Researcher: The binder covers an arginine-rich patch of strands, loops and a little helix on a DUF4365 domain-containing protein from Actinokineospora.

The target sequence is: MVDHRRVVADRAINRVTSLFQESGHVVQRIDGHNDFGEDLYVSLNESRRPTGYTIAVQVKGGASYRSARGYRVRVRQHRDSWRKANAPVVCIVYDPTTDHLCWANASEQLRRTQHLRSIEVLRTDILNATSVDAFVQHMGQYIAAAREPAP

The starting 84-residue minibinder is: MSPETRAAMDRLLEFIEDLISQQDYNRVSDLMEAADRAEDIQPYLDEIRAIAAKHLKTPEQRERFEELLQEFAAAARRSFARRQ

How do they meet?

Modeller: The binder's first helix and the following loop lie against target Arg74, Arg76 and Arg117. Its second helix reaches target Arg72, Arg74 and the stretch from Ser64 to Arg69. All structures and binding changes here are computed, not measured.

Researcher: Each trial edits the best binder so far, the parent sequence. The first is E14D+Q22D+S29D. Glu14 rests against target Arg117, and Ser29 against target Arg72. Gln22 touches target Tyr65 and Arg74 and hydrogen-bonds to the backbone of Arg72 and Arg74. Is binding preserved, improved or reduced?

Modeller: Greatly reduced, in the prediction, with no reliable placement of the binder. Extra negative charge apparently isn't enough for this positive surface, though no single edit can be blamed.

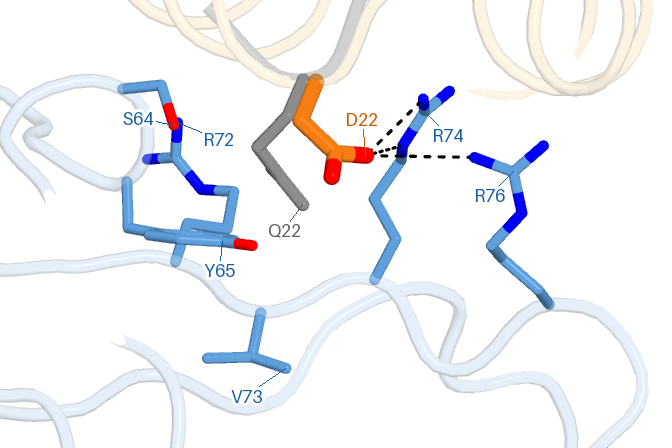
Q22D near target Tyr65, Arg72 and Arg74, with the old side chain gray, the new one orange and target residues blue. Each close-up shows one of several predicted models, with close polar atoms joined by dashes; only those that persist from model to model count as bonds in the text.

Researcher: I only have budget for improvements. Does E14D alone, shortening the side chain against target Arg117, qualify?

Modeller: It doesn't; predicted binding goes down. Asp14 still touches Arg117, but binder Glu17 loses its salt bridge to that arginine and gains contact with target Arg76. The shorter acid may shift how neighbouring charges pair.

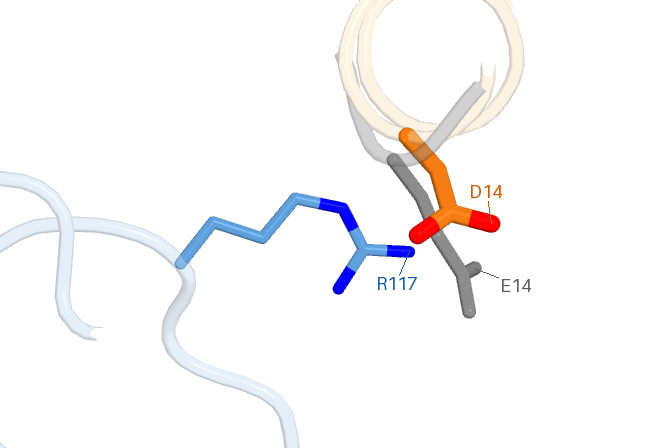
E14D beside target Arg117.

Researcher: Would Q22W, replacing the glutamine bonded to the target backbone, be worth keeping?

Modeller: No, modelled binding declines steeply, and no dependable complex emerges. A bulky indole probably cannot reproduce the amide's hydrogen bonds.

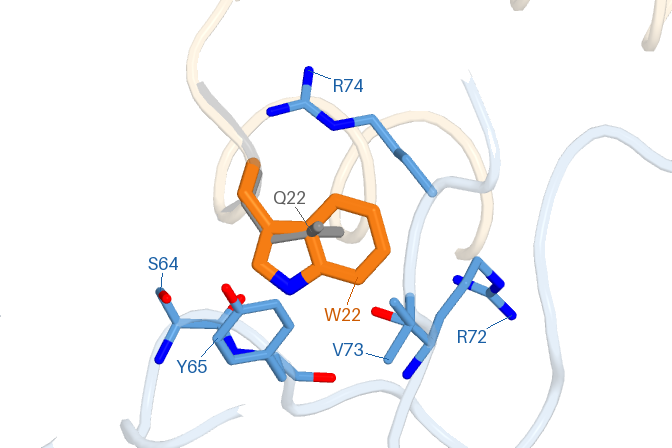
Q22W laid onto the parent's pose, near target Tyr65, Arg72 and Arg74.

Researcher: S21A+Q22E changes that glutamine and loop residue Ser21, which grazes target Arg74. Is that bad news?

Modeller: Yes, very bad news for predicted binding, and the binder's position is uncertain. Glutamate lacks glutamine's hydrogen-bond donor, a plausible cause, although S21A may contribute.

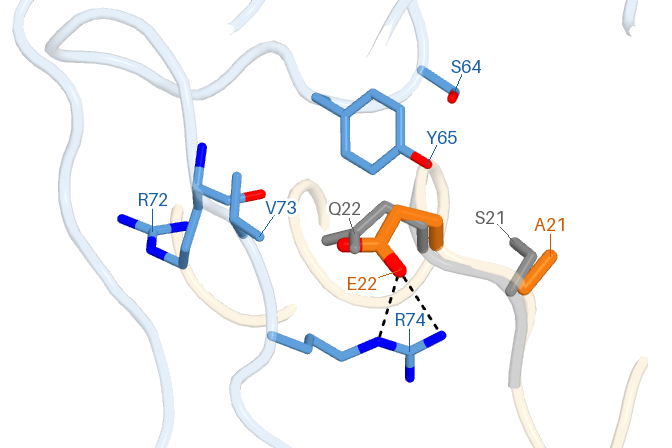
S21A+Q22E near target Tyr65, Arg72 and Arg74.

Researcher: Is S21T+E63A an improvement over the parent sequence? Ser21 brushes target Arg74, while Glu63, in the binder's fourth helix, has no lasting target contact.

Modeller: Yes, a predicted improvement, and both edits enter the parent sequence. Thr21 still only brushes Arg74 and Ala63 makes no lasting contact, so the contacts don't explain the gain.

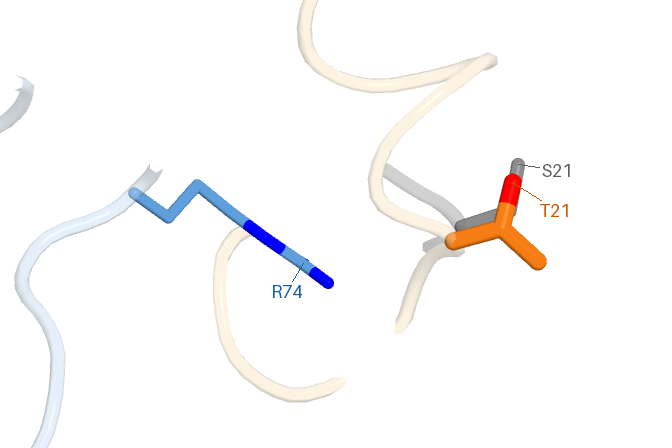
S21T beside target Arg74.

Researcher: Is Q22E alone, swapping the backbone-bonding amide for an acid, going to bind worse?

Modeller: Yes, it is predicted to be much worse. Glu22 touches target Ser64, Tyr65 and Arg74 and forms a salt bridge with Arg74, but its backbone bonds are gone. Binder Ile20 loses its hydrogen bond to Arg74, and binder Asn26 trades the target backbone at Arg66 for Ser64. The charge pair seems poor compensation for that network.

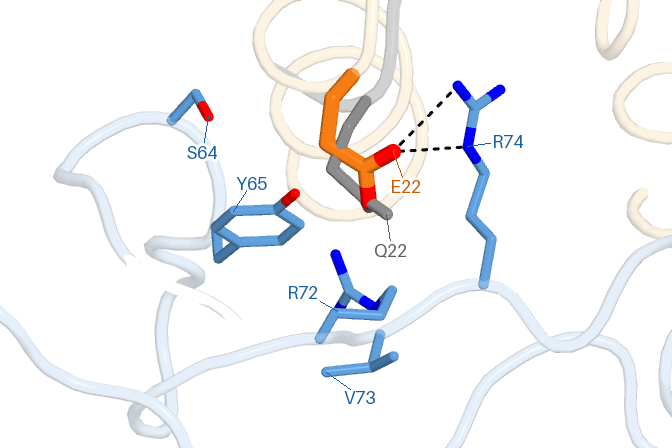
Q22E among target Ser64, Tyr65, Arg72 and Arg74.

Researcher: In Q23M+N26Q+R37L, Gln23 starts against target Ser64, and Arg37 near the similarly charged target Arg69. Asn26 hydrogen-bonds to the target backbone at Tyr65, Arg66 and Arg72. Does binding hold, rise or fall?

Modeller: Computed binding falls sharply, without a trustworthy arrangement. Lengthening Asn26 may push its amide out of register, but that edit isn't isolated.

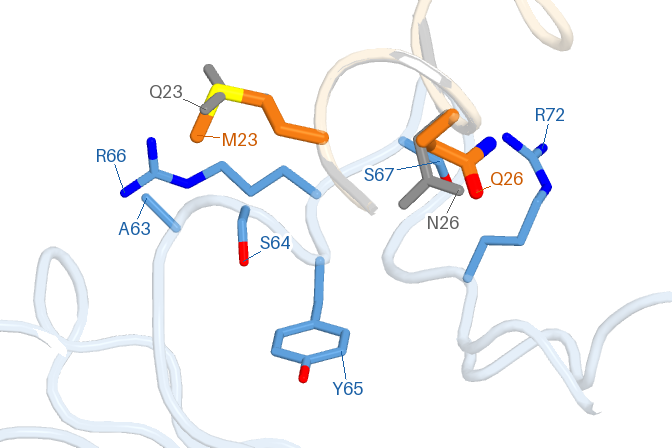
Q23M+N26Q laid onto the parent's pose, near target Ser64, Tyr65, Arg66 and Arg72.

Researcher: Q22M+N26H replaces both amides that bond to the target backbone. Does it earn a place in my budget?

Modeller: It doesn't; expected binding drops heavily, and the docking is unresolved. Methionine has no amide and histidine presents different geometry, so both sets of bonds may suffer.

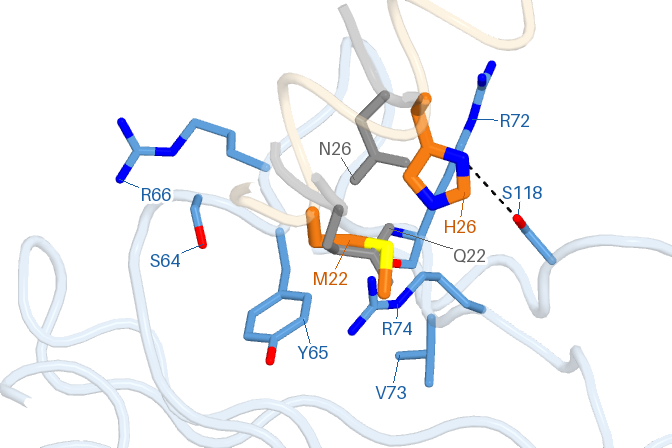
Q22M+N26H near target Tyr65, Arg66, Arg72 and Arg74.

Researcher: L13Q+Q22R+D30A alters Leu13, which grazes target Arg117, and the backbone-bonding Gln22. Asp30 touches target Ser67 and Ala68, bonds to Ala68's backbone and forms a salt bridge with Arg72. Worth adopting?

Modeller: No, predicted binding declines greatly, with no clear placement. Adding a positive charge and removing an acid probably suits these arginines poorly, besides endangering hydrogen bonds.

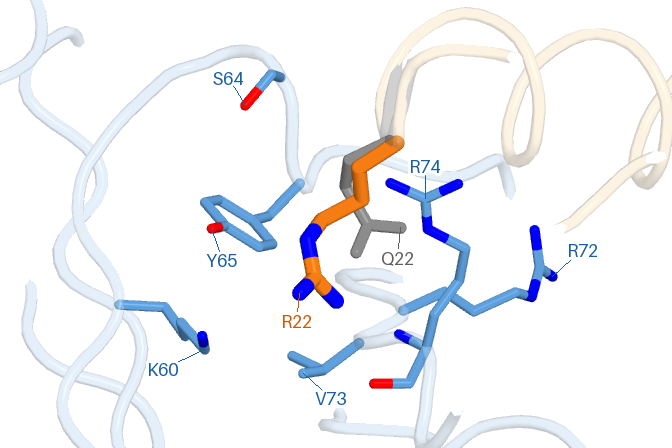
Q22R laid onto the parent's pose, near target Tyr65, Arg72 and Arg74.

Researcher: E17I+D18H+D30E changes the acids paired with target Arg117, Arg76 and Arg72, respectively. Glu17's backbone also bonds to target Arg74. Does this spell trouble?

Modeller: Yes, serious trouble for modelled binding, leaving the new contacts uncertain. Removing two acids likely costs salt bridges, and the longer Glu30 may fit poorly.

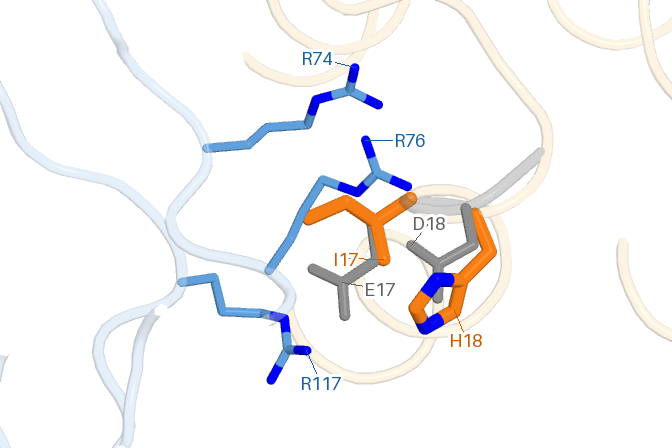
E17I+D18H laid onto the parent's pose, near target Arg74, Arg76 and Arg117.

Researcher: Does S29P+R37K improve on the parent sequence? Ser29 lies against target Arg72, and Arg37 near target Arg69.

Modeller: No, the prediction is a large step backward. Pro29 still touches Arg72, and Lys37 has no persistent contact. Binder Gln22 bonds to target Arg74 but no longer to its backbone, and binder Asp30 leaves target Ser67, although binder Glu14 gains a salt bridge to target Arg117. Proline may distort the second helix.

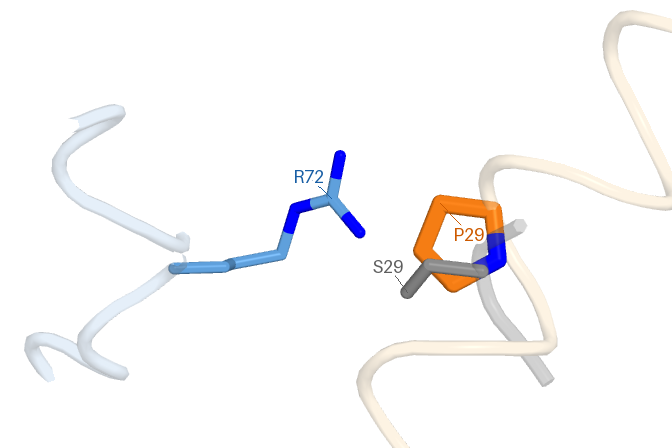
S29P beside target Arg72.

Researcher: Y25F+N26L changes Tyr25, which rests on target Arg72 and Arg74, and the backbone-bonding Asn26. Will it bind worse?

Modeller: Yes, far worse by prediction, with no settled complex. Leucine is near asparagine's size but cannot make its side-chain hydrogen bonds, a likely cause. Losing the tyrosine hydroxyl could also matter.

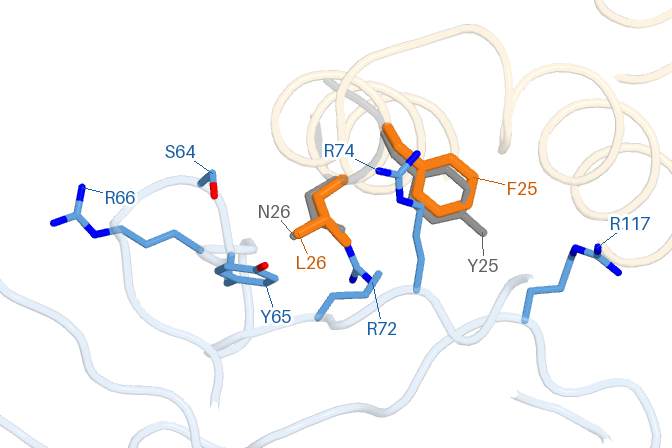
Y25F+N26L laid onto the parent's pose, near target Tyr65, Arg66, Arg72 and Arg74.

Researcher: E33K reverses the charge of Glu33, which pairs with target Arg69. Is binding preserved, improved or reduced?

Modeller: Predicted binding is strongly reduced. Lys33 finds a salt bridge with target Glu120, but gives up Arg69 and sits near target Arg72. The lost pair and added repulsion probably outweigh the new bridge.

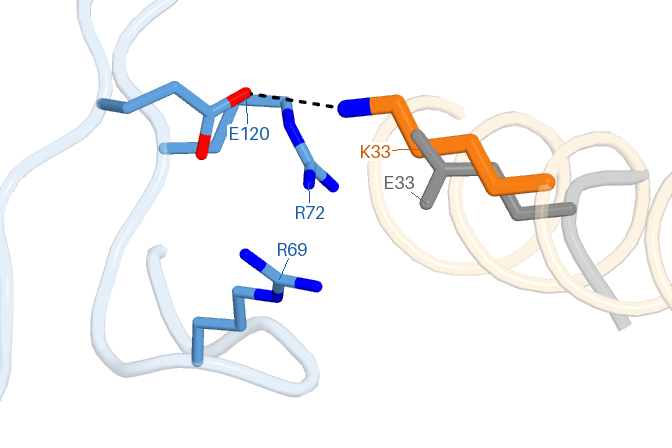
E33K among target Arg69, Arg72 and Glu120.

Researcher: In E14K+I20V, Glu14 starts against target Arg117, and Ile20 bonds through its backbone to target Arg74. Does this qualify as a gain?

Modeller: It doesn't; computed binding is about flat, so the parent sequence stays. Lys14 still touches Arg117 despite their like charges, and Val20 keeps the backbone bond. Since aspartate hurt at position 14, length may matter more there than charge.

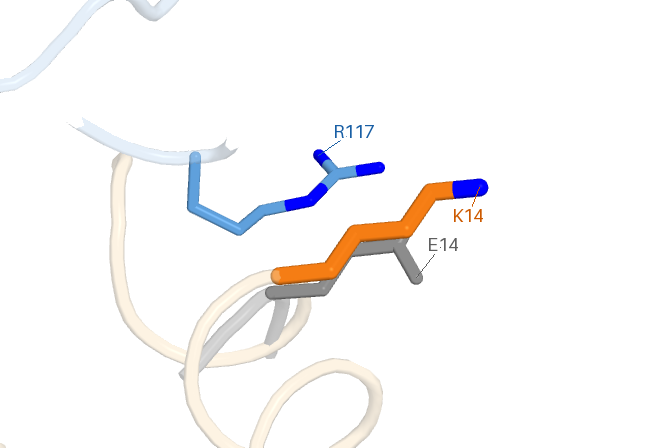
E14K beside target Arg117.

Researcher: Would E14K+Q22R+R37Q be worth keeping? The old residues respectively touch target Arg117, bond to the target backbone and sit near target Arg69.

Modeller: No, expected binding declines severely, and the binder cannot be placed reliably. Q22R is my main suspect, since E14K was tolerated alongside I20V, though R37Q isn't cleared.

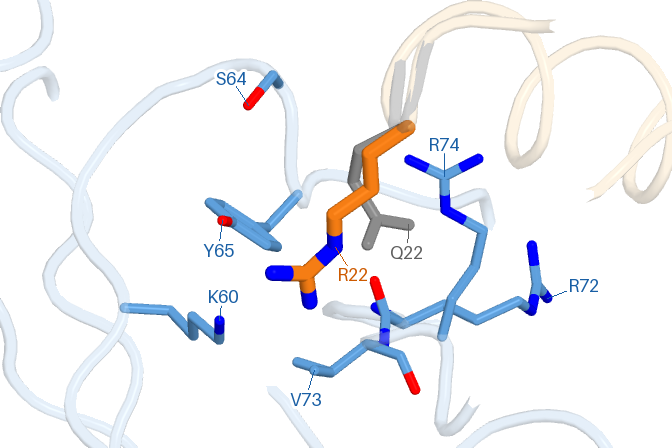
Q22R laid onto the parent's pose, beside target Tyr65, Arg72 and Arg74.

Researcher: S29Y puts an aromatic ring where serine touches target Arg72. Is that bad news?

Modeller: No, it's good news for predicted binding, and S29Y joins the parent sequence. Tyr29 also lies against Arg72. Its ring probably offers the arginine a broader surface, perhaps with cation–pi attraction.

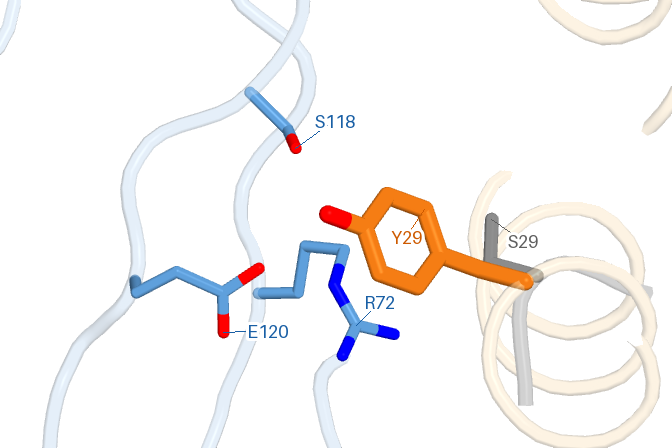
S29Y near target Arg72, Ser118 and Glu120.

Researcher: N26W+E33Y replaces the backbone-bonding asparagine and the acid paired with target Arg69. Is it an improvement?

Modeller: No, modelled binding takes a big step backward, with no convincing complex. These rings likely sacrifice specific polar contacts, and tryptophan may also crowd the target backbone.

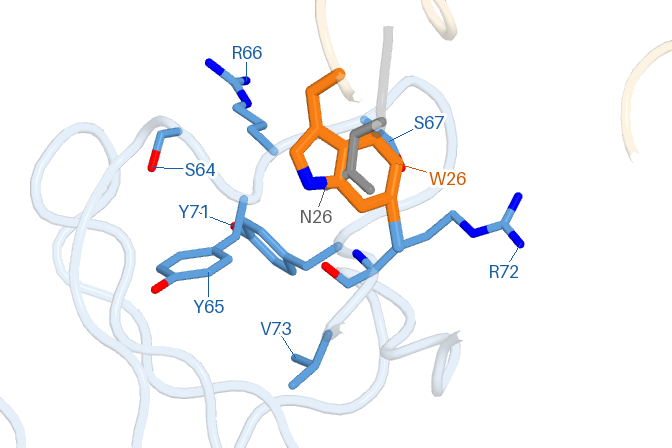
N26W near target Tyr65, Arg66 and Arg72.

Researcher: Consider E17D+I20F+I41P. Glu17 pairs with target Arg117, and both it and Ile20 bond through their backbones to target Arg74. Ile41, in the binder's third helix, makes no lasting target contact. Will this bind worse?

Modeller: No, it is predicted to bind better, and all three edits are carried forward. Both backbone bonds persist, Asp17 now forms its salt bridge with Arg74, and Pro41 has no lasting contact. The changed pairing may help, but the edits' contributions can't be separated.

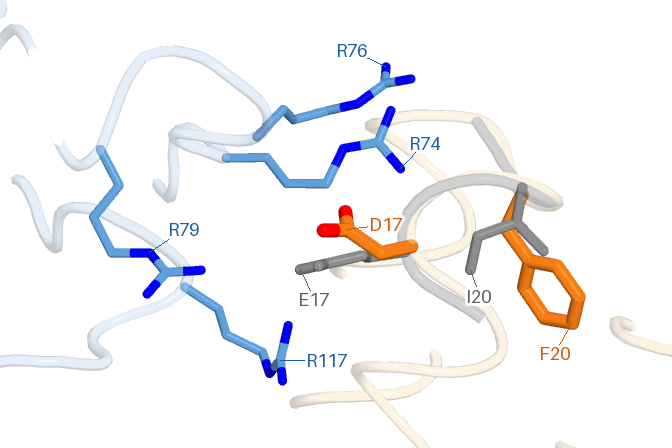
E17D+I20F near target Arg74, Arg76 and Arg117.

Researcher: I16V+D30E+E33S changes Ile16, which skims target Arg74, and the acids paired with target Arg72 and Arg69. Does binding hold, rise or fall?

Modeller: It falls a long way in the prediction, and the arrangement is uncertain. Serine cannot keep the salt bridge, and Glu30 may overreach the site that aspartate fits.

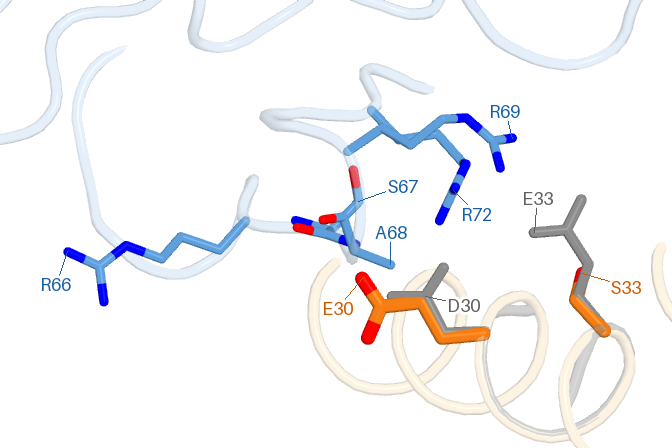
D30E+E33S laid onto the parent's pose, near target Ala68, Arg69 and Arg72.

Researcher: Which design is best overall?

Modeller: The one carrying E17D+I20F+S21T+S29Y+I41P+E63A. It is predicted to bind far better than the start, with a confidently modelled interface.

Its sequence is: MSPETRAAMDRLLEFIDDLFTQQDYNRVYDLMEAADRAEDPQPYLDEIRAIAAKHLKTPEQRARFEELLQEFAAAARRSFARRQ

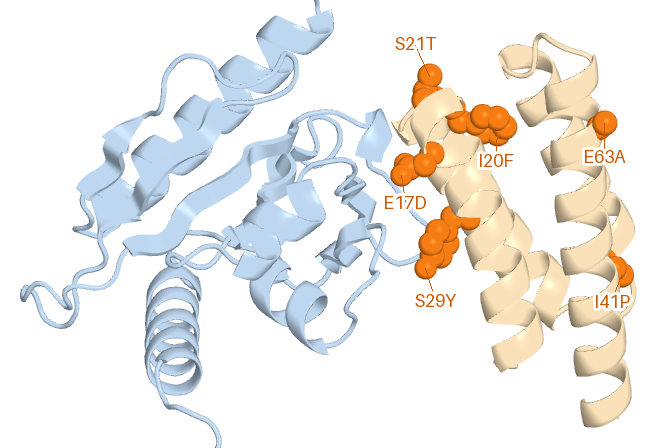
The whole final complex, with the target pale blue, the binder pale orange and side chains that differ from the start as orange spheres.

Researcher: What does this target want from a binder?

Modeller: The predictions favor two amides, binder Gln22 and Asn26, hydrogen-bonded to the target backbone. Single edits support Gln22 directly, whereas Asn26 was only replaced alongside other changes.

Around them, they favor well-placed acids: binder Asp17 with target Arg74, Asp18 with Arg76, Asp30 with Arg72, and Glu33 with Arg69. Only the last was tested alone. They also favor tyrosine at binder position 29 against target Arg72, and a long side chain at 14, where glutamate ends up paired with target Arg117. Binder Tyr25 rests on target Arg74, while position 20 bonds to it through the backbone and accepts several hydrophobic residues.

The predictions argue against replacing either amide, even with an acid that gains a salt bridge, and against shortening Glu14, reversing the charge at 33 or, probably, putting proline within the second helix.